# Fitting a nanobody to a helix end on a GIY-YIG domain

How does a binder cover greasy side chains without stranding the charges beside them? On this target, a GIY-YIG domain-containing protein, the end of a helix and its neighboring strands and loops mix leucine, isoleucine and tyrosine with arginine, lysine and glutamate. Burying nonpolar surface is favorable, but polar groups that lose their water need new partners.

Target sequence: MKVVYRITYPNGKIYIGKDLTDSINYFGSANNDLIEKDFTREQKRDFTIRKEILWESESATDKEVNKKEIEYIRLYESNNPQIGYNRFPKFKEK

Starting nanobody, 125 residues: DVQLVESGGGLVQPGGSLRLSCAASGFTFGLLKMGWFRQAPGKEREFIGAIIVDSGFTYYAISERGRFTISRDNSKNTLYLQMNSLRPEDTAVYYCAALRLSEDDDDYEYYYTYWGQGTLVTVSS

A model of the two together, with the target as the first chain:
Amino acid sequence: MKVVYRITYPNGKIYIGKDLTDSINYFGSANNDLIEKDFTREQKRDFTIRKEILWESESATDKEVNKKEIEYIRLYESNNPQIGYNRFPKFKEK
Amino acid sequence: DVQLVESGGGLVQPGGSLRLSCAASGFTFGLLKMGWFRQAPGKEREFIGAIIVDSGFTYYAISERGRFTISRDNSKNTLYLQMNSLRPEDTAVYYCAALRLSEDDDDYEYYYTYWGQGTLVTVSS
Repeated sequence: MKVVYRITYPNGKIYIGKDLTDSINYFGSANNDLIEKDFTREQKRDFTIRKEILWESESATDKEVNKKEIEYIRLYESNNPQIGYNRFPKFKEK
Repeated sequence: DVQLVESGGGLVQPGGSLRLSCAASGFTFGLLKMGWFRQAPGKEREFIGAIIVDSGFTYYAISERGRFTISRDNSKNTLYLQMNSLRPEDTAVYYCAALRLSEDDDDYEYYYTYWGQGTLVTVSS
């Protein structure tokens, strides 16, 4: 089972990721520098995130999953640093 | 093919609350998300937040998260913006917007296709 998921952080920002192995412990590679700036040490001591599966497939190719991930990043605008923690596609401020 | 009409604007005192509505009509099938924007006099239009139609998931520009709440009544195709603890700097025209993804969106940029005319909110003592 391949998945595209959303992580919601305590401040409401989000990260869209994919997992090609269906690992419940896989949490992707968010923009750690921005996360470090957004949370104090005290907030990190009790840090709750929510991981939700947005889409899943037993038959999709890795290429199809990659395309789906980008579609969700665009829909949620999670590559905008005011909204989320995705590094790619690179955000172009309007 | 989709019409959005905002309502509920008006004059409110600082610290007050106001609920804006956006009625969607026409061909609403296939809308992916709806959002709220505002434009104060002499300023650029500012994103407030959005709701994903299928899931009801909401997200906001970080500066607005604590005072404004977006919700949607699926049975009435109506988007709401609840605004609390209003301040004079919230004075603006508030716009509802909606996105429908077309087959031609290979270009990796999404933008809201449908816009209402706006409703004026004035926060003044």

Numbering runs sequentially along each chain and follows no antibody scheme. All structures and outcomes here are predictions from a structural model, plausible but untested by experiment. Each trial alters the best design so far, called the reference, and is compared with it.

## Around the target's L75 and E77

Is this binder improved by L99M? It appears not; predicted binding is far worse. L99, in the binder's third binding loop (CDR3), only grazes the target's L75. Methionine is also nonpolar, though longer and more flexible, yet the variant has no reliable placement on the target. So slight a contact does not explain so large a loss.

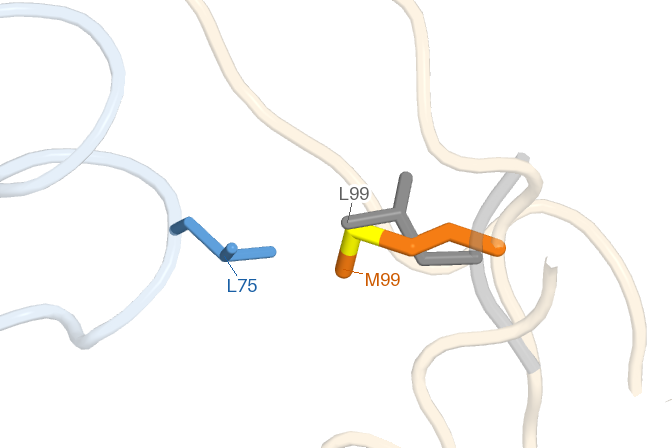
L99M near the target's L75, overlaid on the reference pose, with the old side chain gray, the new one orange and target residues blue. These views use one predicted model apiece and draw its polar contacts as dashes; only those that persist from model to model count as bonds in the text.

Suppose someone claims that K33T+I52D makes a better binder than the reference. Do you agree? The model disagrees, predicting much weaker binding. K33, in CDR1, forms a salt bridge with the target's E77, rests against its L75 and hydrogen bonds to that leucine's backbone. I52, in CDR2, covers the target's L75 and Y76.

The variant finds no convincing pose. Threonine lacks lysine's reach and charge, and aspartate brings a charge to a greasy patch, so either change could be responsible.

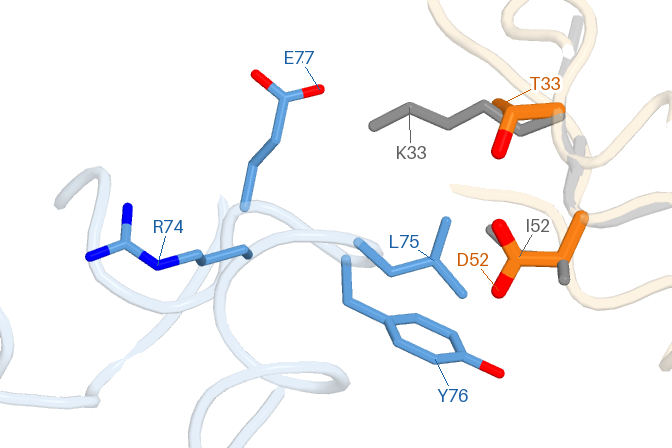
K33T+I52D overlaid on the reference pose, beside the target's R74, L75, Y76 and E77.

Would Y59F disrupt binding to the target? No, it is predicted to enhance binding. In CDR2, Y59 lies against the target's Y76, E77 and I83, with hydrogen bonds to E77 and the backbone of L75. Phenylalanine gives up both bonds but keeps the ring contacts, while the binder's Y112 now touches E77 and hydrogen bonds to it.

The hydroxyl at 59 may not have repaid the cost of shedding its water, especially if another residue can serve the glutamate. Y59F is carried forward into the reference.

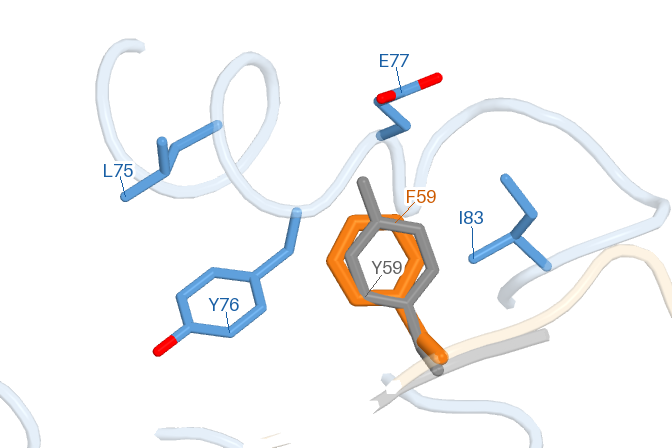
Y59F among the target's L75, Y76, E77 and I83.

## CDR3 beside the target's R74

Is L99E+Y108E good or bad for binding? Very bad, by prediction. In this reference, the binder's L99 and Y108 only brush the target's L75 and R74, respectively. Neither glutamate finds a lasting partner, despite the arginine nearby. The binder's L32 and Y110 also leave L75, although its L101 moves in. Added charge may unsettle an already acidic loop, but the two changes cannot be separated here.

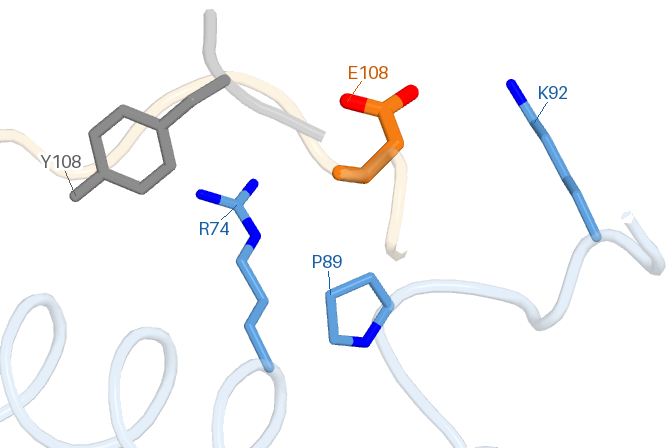
Y108E, with the old binder overlaid on the new pose, near the target's R74, P89 and K92.

Does Y108T impair binding? No; predicted binding is left about intact. The tyrosine's glancing contact with the target's R74 gives way to a hydrogen bond from the backbone of T108 to that arginine. The ring seems dispensable in this setting, but with no clear gain, the reference keeps Y108.

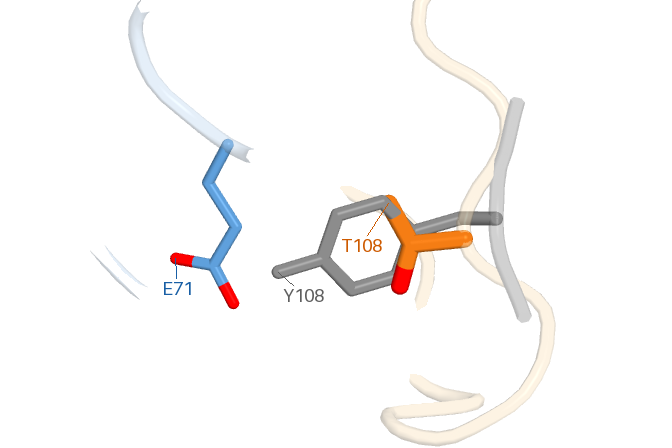
Y108T near the target's E71.

## The loops around the helix end

Imagine a binder that differs from the reference only by F59W. How would its affinity compare? It is predicted to be far lower. Tryptophan still meets the target's Y76 and I83 and adds a hydrogen bond to the Y76 backbone, but loses phenylalanine's contact with E77. The binder's Y110 leaves the target's R74 and L75, while its Y111 arrives at R74. The larger ring probably fits only at the expense of packing elsewhere.

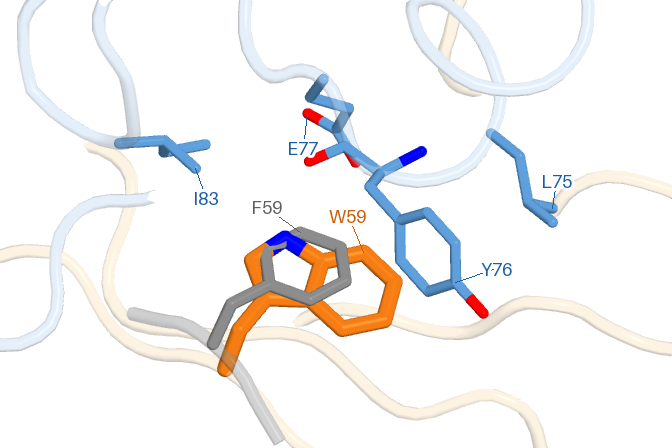
F59W among the target's L75, Y76, E77 and I83.

Does L32Y improve the binder? It appears not; modelled binding worsens. L32, in CDR1, sits against the target's L75, whereas tyrosine holds no stable contact. The binder's Y110 again loses the target's R74 and L75, and its Y111 gains a contact with E77. A broad, rigid ring may be a poor match for the space between the two surfaces.

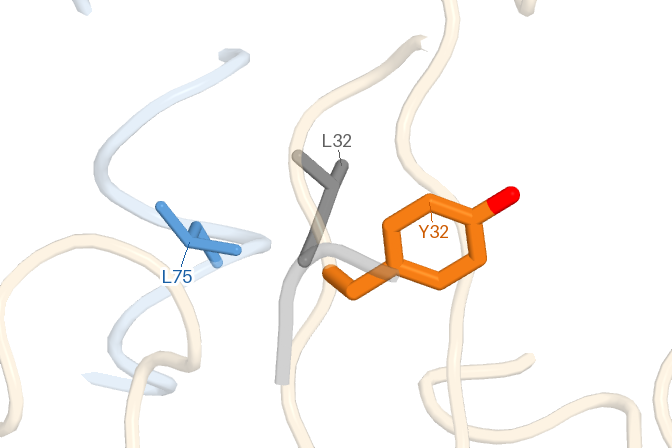
L32Y beside the target's L75.

Would you agree that E109D+Y112I binds better than the reference? The prediction says otherwise: it binds far worse. The binder's E109 only skims the target's R74, but Y112 leans on the target's E77 and hydrogen bonds to it. Neither replacement keeps a contact, and the binder's Y110 comes away from R74 and L75. Losing the tyrosine is the likelier cause, though the pair cannot prove it.

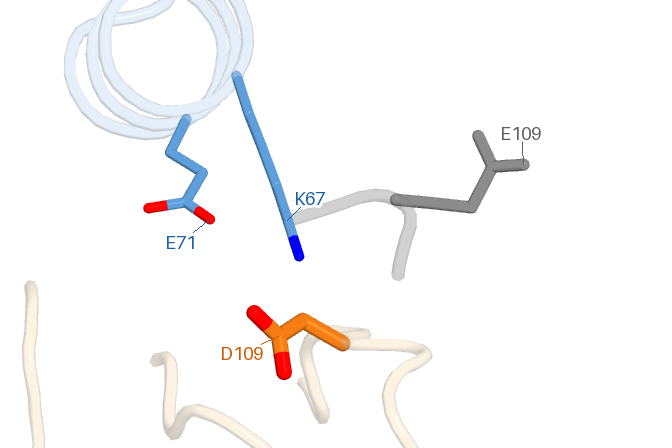
E109D, with the old binder overlaid on the new pose, near the target's K67 and E71.

Would F57I disrupt binding? Yes, severely, according to the model. F57, in CDR2, spans the target's strand residues R6 and I14 and its helical Y76. Isoleucine holds none of them, which suggests that greasiness alone cannot replace a flat ring's reach.

The binder's L32 and Y110 also lose their hold on the helix. New contacts from its K33, Y108 and E109, including a salt bridge to the target's K92, evidently do not compensate.

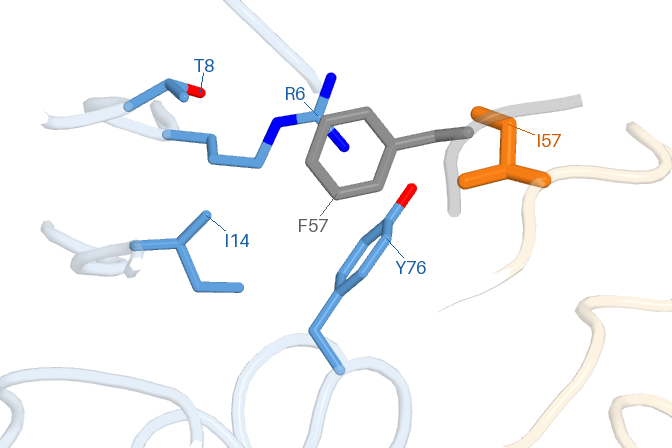
F57I facing the target's R6, T8, I14 and Y76.

Good or bad for binding: L32I+F59Y? Bad, with a large predicted loss. In the reference, L32 touches the target's L75, and F59 touches its Y76, E77 and I83; the variant cannot be placed with confidence. Restoring the hydroxyl undoes an earlier gain, and isoleucine's branch near the backbone may disturb CDR1, but their shares of the loss are unknown.

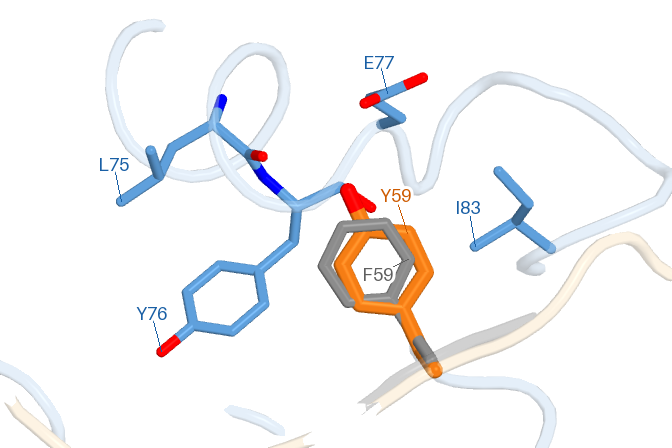
F59Y overlaid on the reference pose, among the target's L75, Y76, E77 and I83.

Does F57A+E109W impair binding? Yes, computed binding is badly impaired. Alanine gives up the ring's contacts with the target's R6, I14 and Y76. Tryptophan reaches the target's P89 and K90, where glutamate had only grazed R74, and the binder shifts. Its K33 and Y110 gain hydrogen bonds to R74, but its L32 and Y110 leave L75. Fresh contacts at the rim seem a poor exchange for the lost packing.

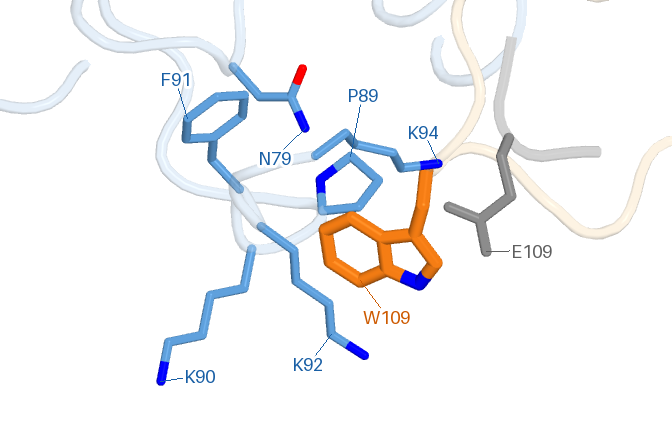
E109W, with the old binder overlaid on the new pose, near the target's P89, K90, F91 and K92.

Picture the reference with Y112K as its only change. How would affinity compare? It is expected to be much lower. Y112 offers the target's E77 both a ring and a hydrogen bond. Lysine could in principle form a salt bridge there, yet no dependable pose emerges. Opposite charge apparently cannot stand in for the tyrosine's shape.

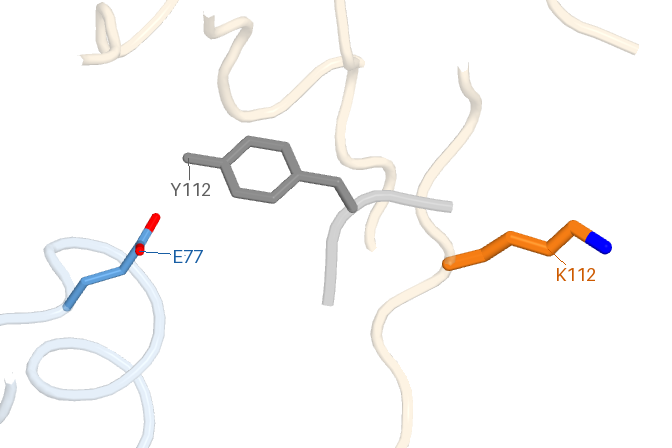
Y112K overlaid on the reference pose, beside the target's E77.

Is the binder improved by Y110W? It appears not; predicted binding hardly changes. Tyrosine and tryptophan both lie along the target's E71, R74 and L75. This CDR3 position seems to have room for a larger ring, but that ring reaches no new partner. The reference keeps Y110.

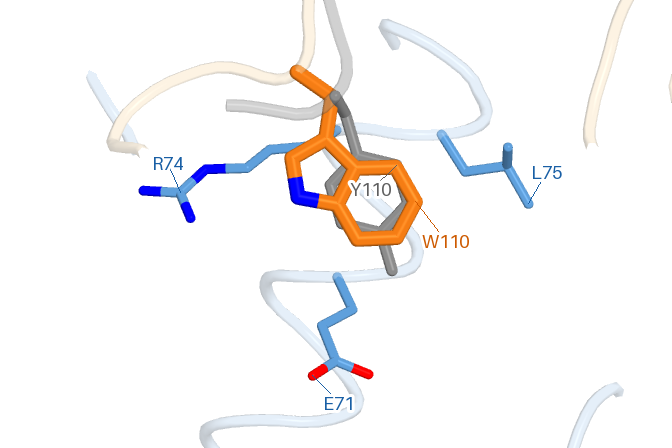
Y110W along the target's E71, R74 and L75.

## From the target's strands across to its helix

Consider the claim that L32T+F57M outbinds the reference. Does it hold? No, predicted binding is far worse. L32 normally meets the target's L75, and F57 its R6, I14 and Y76, but this variant settles into no trustworthy pose. Threonine offers less nonpolar surface and methionine lacks a flat face, so packing may suffer at either position or both.

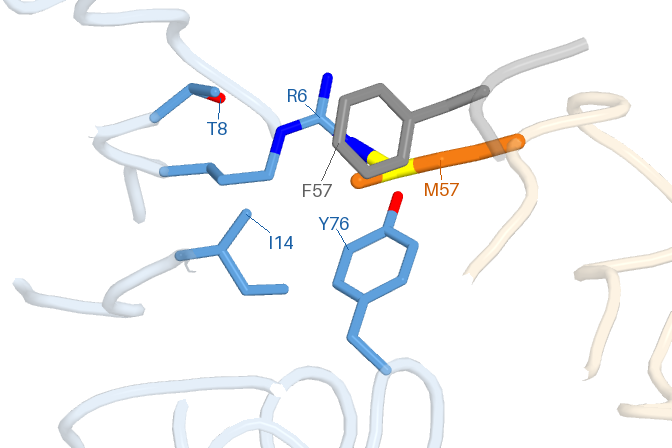
F57M facing the target's R6, T8, I14 and Y76.

Would F57Y+Y110Q disrupt binding? No, the model predicts stronger binding. Y57 keeps a ring against the target's R6 and Y76, though it loses I14. Q110 gives up the tyrosine's packing on the target's E71, R74 and L75, and instead hydrogen bonds to R74 through its own backbone.

Elsewhere, the binder's K33 gains a hydrogen bond to the R74 backbone, its S63 bonds to the target's Q82, and its L99 settles against R74, while its L32 leaves L75. The benefit may come from this wider rearrangement, and neither change can be credited alone. Both enter the reference.

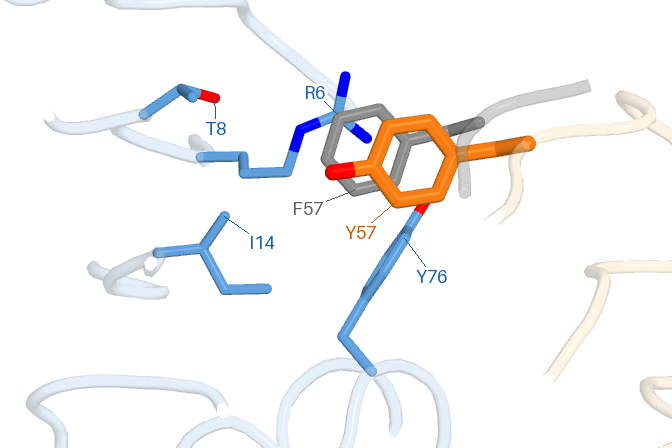
F57Y facing the target's R6, T8, I14 and Y76.

Is Y108G good or bad for binding? Bad, as modelled. In the present reference, Y108 lies across the target's I70, E71 and R74, whereas glycine scarcely reaches R74. The binder's L101 also replaces its L99 against that arginine. Threonine was tolerated when the ring made little contact, so the ring may matter more now, or glycine may make the loop too flexible.

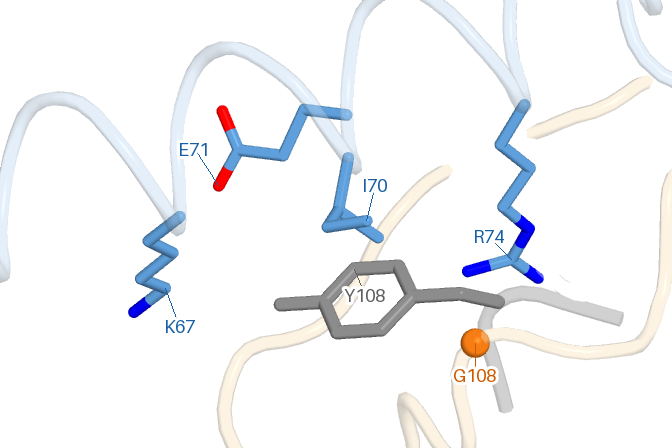
Y108G beside the target's K67, I70, E71 and R74.

Does F59Y+Y108E impair binding? Yes, the predicted loss is large. Y59 recovers its hydrogen bonds to the target's E77 and L75 backbone. E108 abandons the target's I70, E71 and R74 for a faint touch on K92, and the binder's L99 and D107 lose R74 too. Each change has appeared in a poorer design before, so both may contribute.

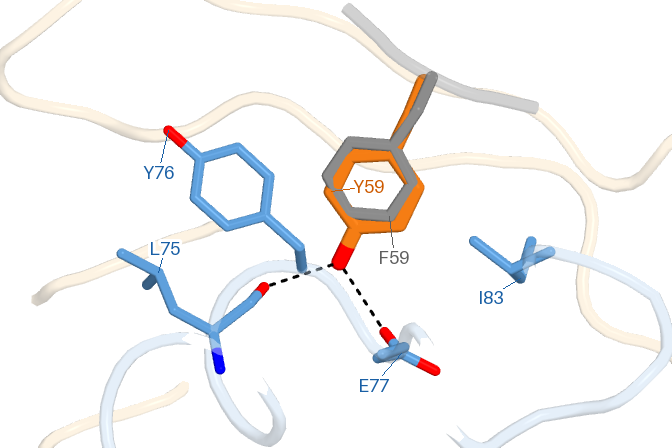
F59Y among the target's L75, Y76, E77 and I83.

Imagine the reference altered only by Y57F+F59Y. How would its affinity compare? It is computed to be far lower. F57 regains the target's I14, Y59 regains its two hydrogen bonds, and the binder's L32 returns to the target's L75. However, the binder loses the bond from K33 to the target's R74 backbone, the contact of F47 with E77, and a backbone bond from S63 to Q82.

This variant is simply the starting design plus Y110Q, so that glutamine alone cannot account for the reference's advantage.

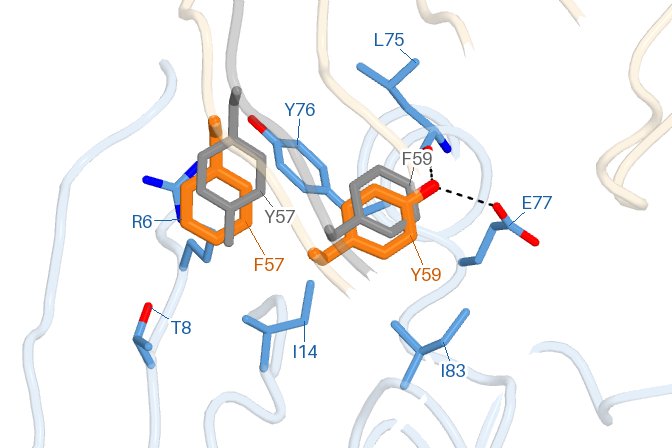
Y57F+F59Y against the target's R6, I14, L75, Y76, E77 and I83.

## The whole interface

The best design overall carries F57Y+Y59F+Y110Q. It is predicted to bind better than the start, with moderate confidence in its modelled interface.

Its sequence: DVQLVESGGGLVQPGGSLRLSCAASGFTFGLLKMGWFRQAPGKEREFIGAIIVDSGYTFYAISERGRFTISRDNSKNTLYLQMNSLRPEDTAVYYCAALRLSEDDDDYEQYYTYWGQGTLVTVSS

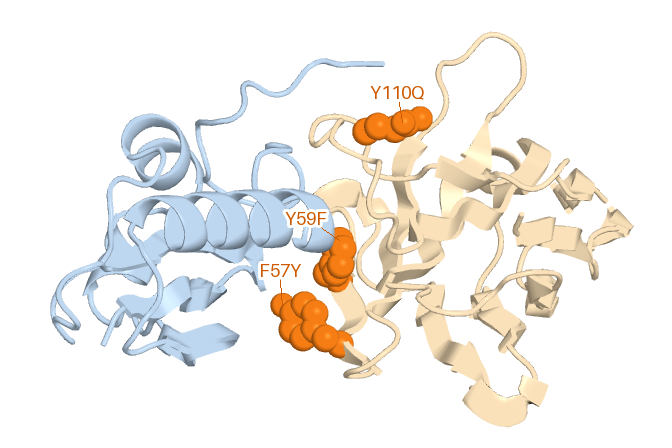
The final complex, with the target pale blue, the binder pale orange and the side chains changed by F57Y+Y59F+Y110Q as orange spheres.

What does this target want from a binder? The predictions favor two aromatic rings in CDR2. Position 59 does best with phenylalanine against the target's Y76, E77 and I83, even though tyrosine and tryptophan add hydrogen bonds. Position 57 suits phenylalanine or tyrosine against the target's R6 and Y76, with tyrosine favored in company with Q110. The binder's I52 and framework F47 extend this nonpolar cover.

For the charged groups, the favored designs keep K33 and Y112 on the target's E77. The best also surrounds the target's R74 with CDR3, using a salt bridge from D105, backbone bonds from D107 and Q110, and packing from L99, Y108 and Y111.

The predictions argue against a nonaromatic residue at binder position 57, tyrosine at 32, methionine at 99, glycine at 108, lysine at 112, and the tested pairs that put acids at 52, 99 or 108. On this surface, they favor a close fit across all three loops over any single added bond.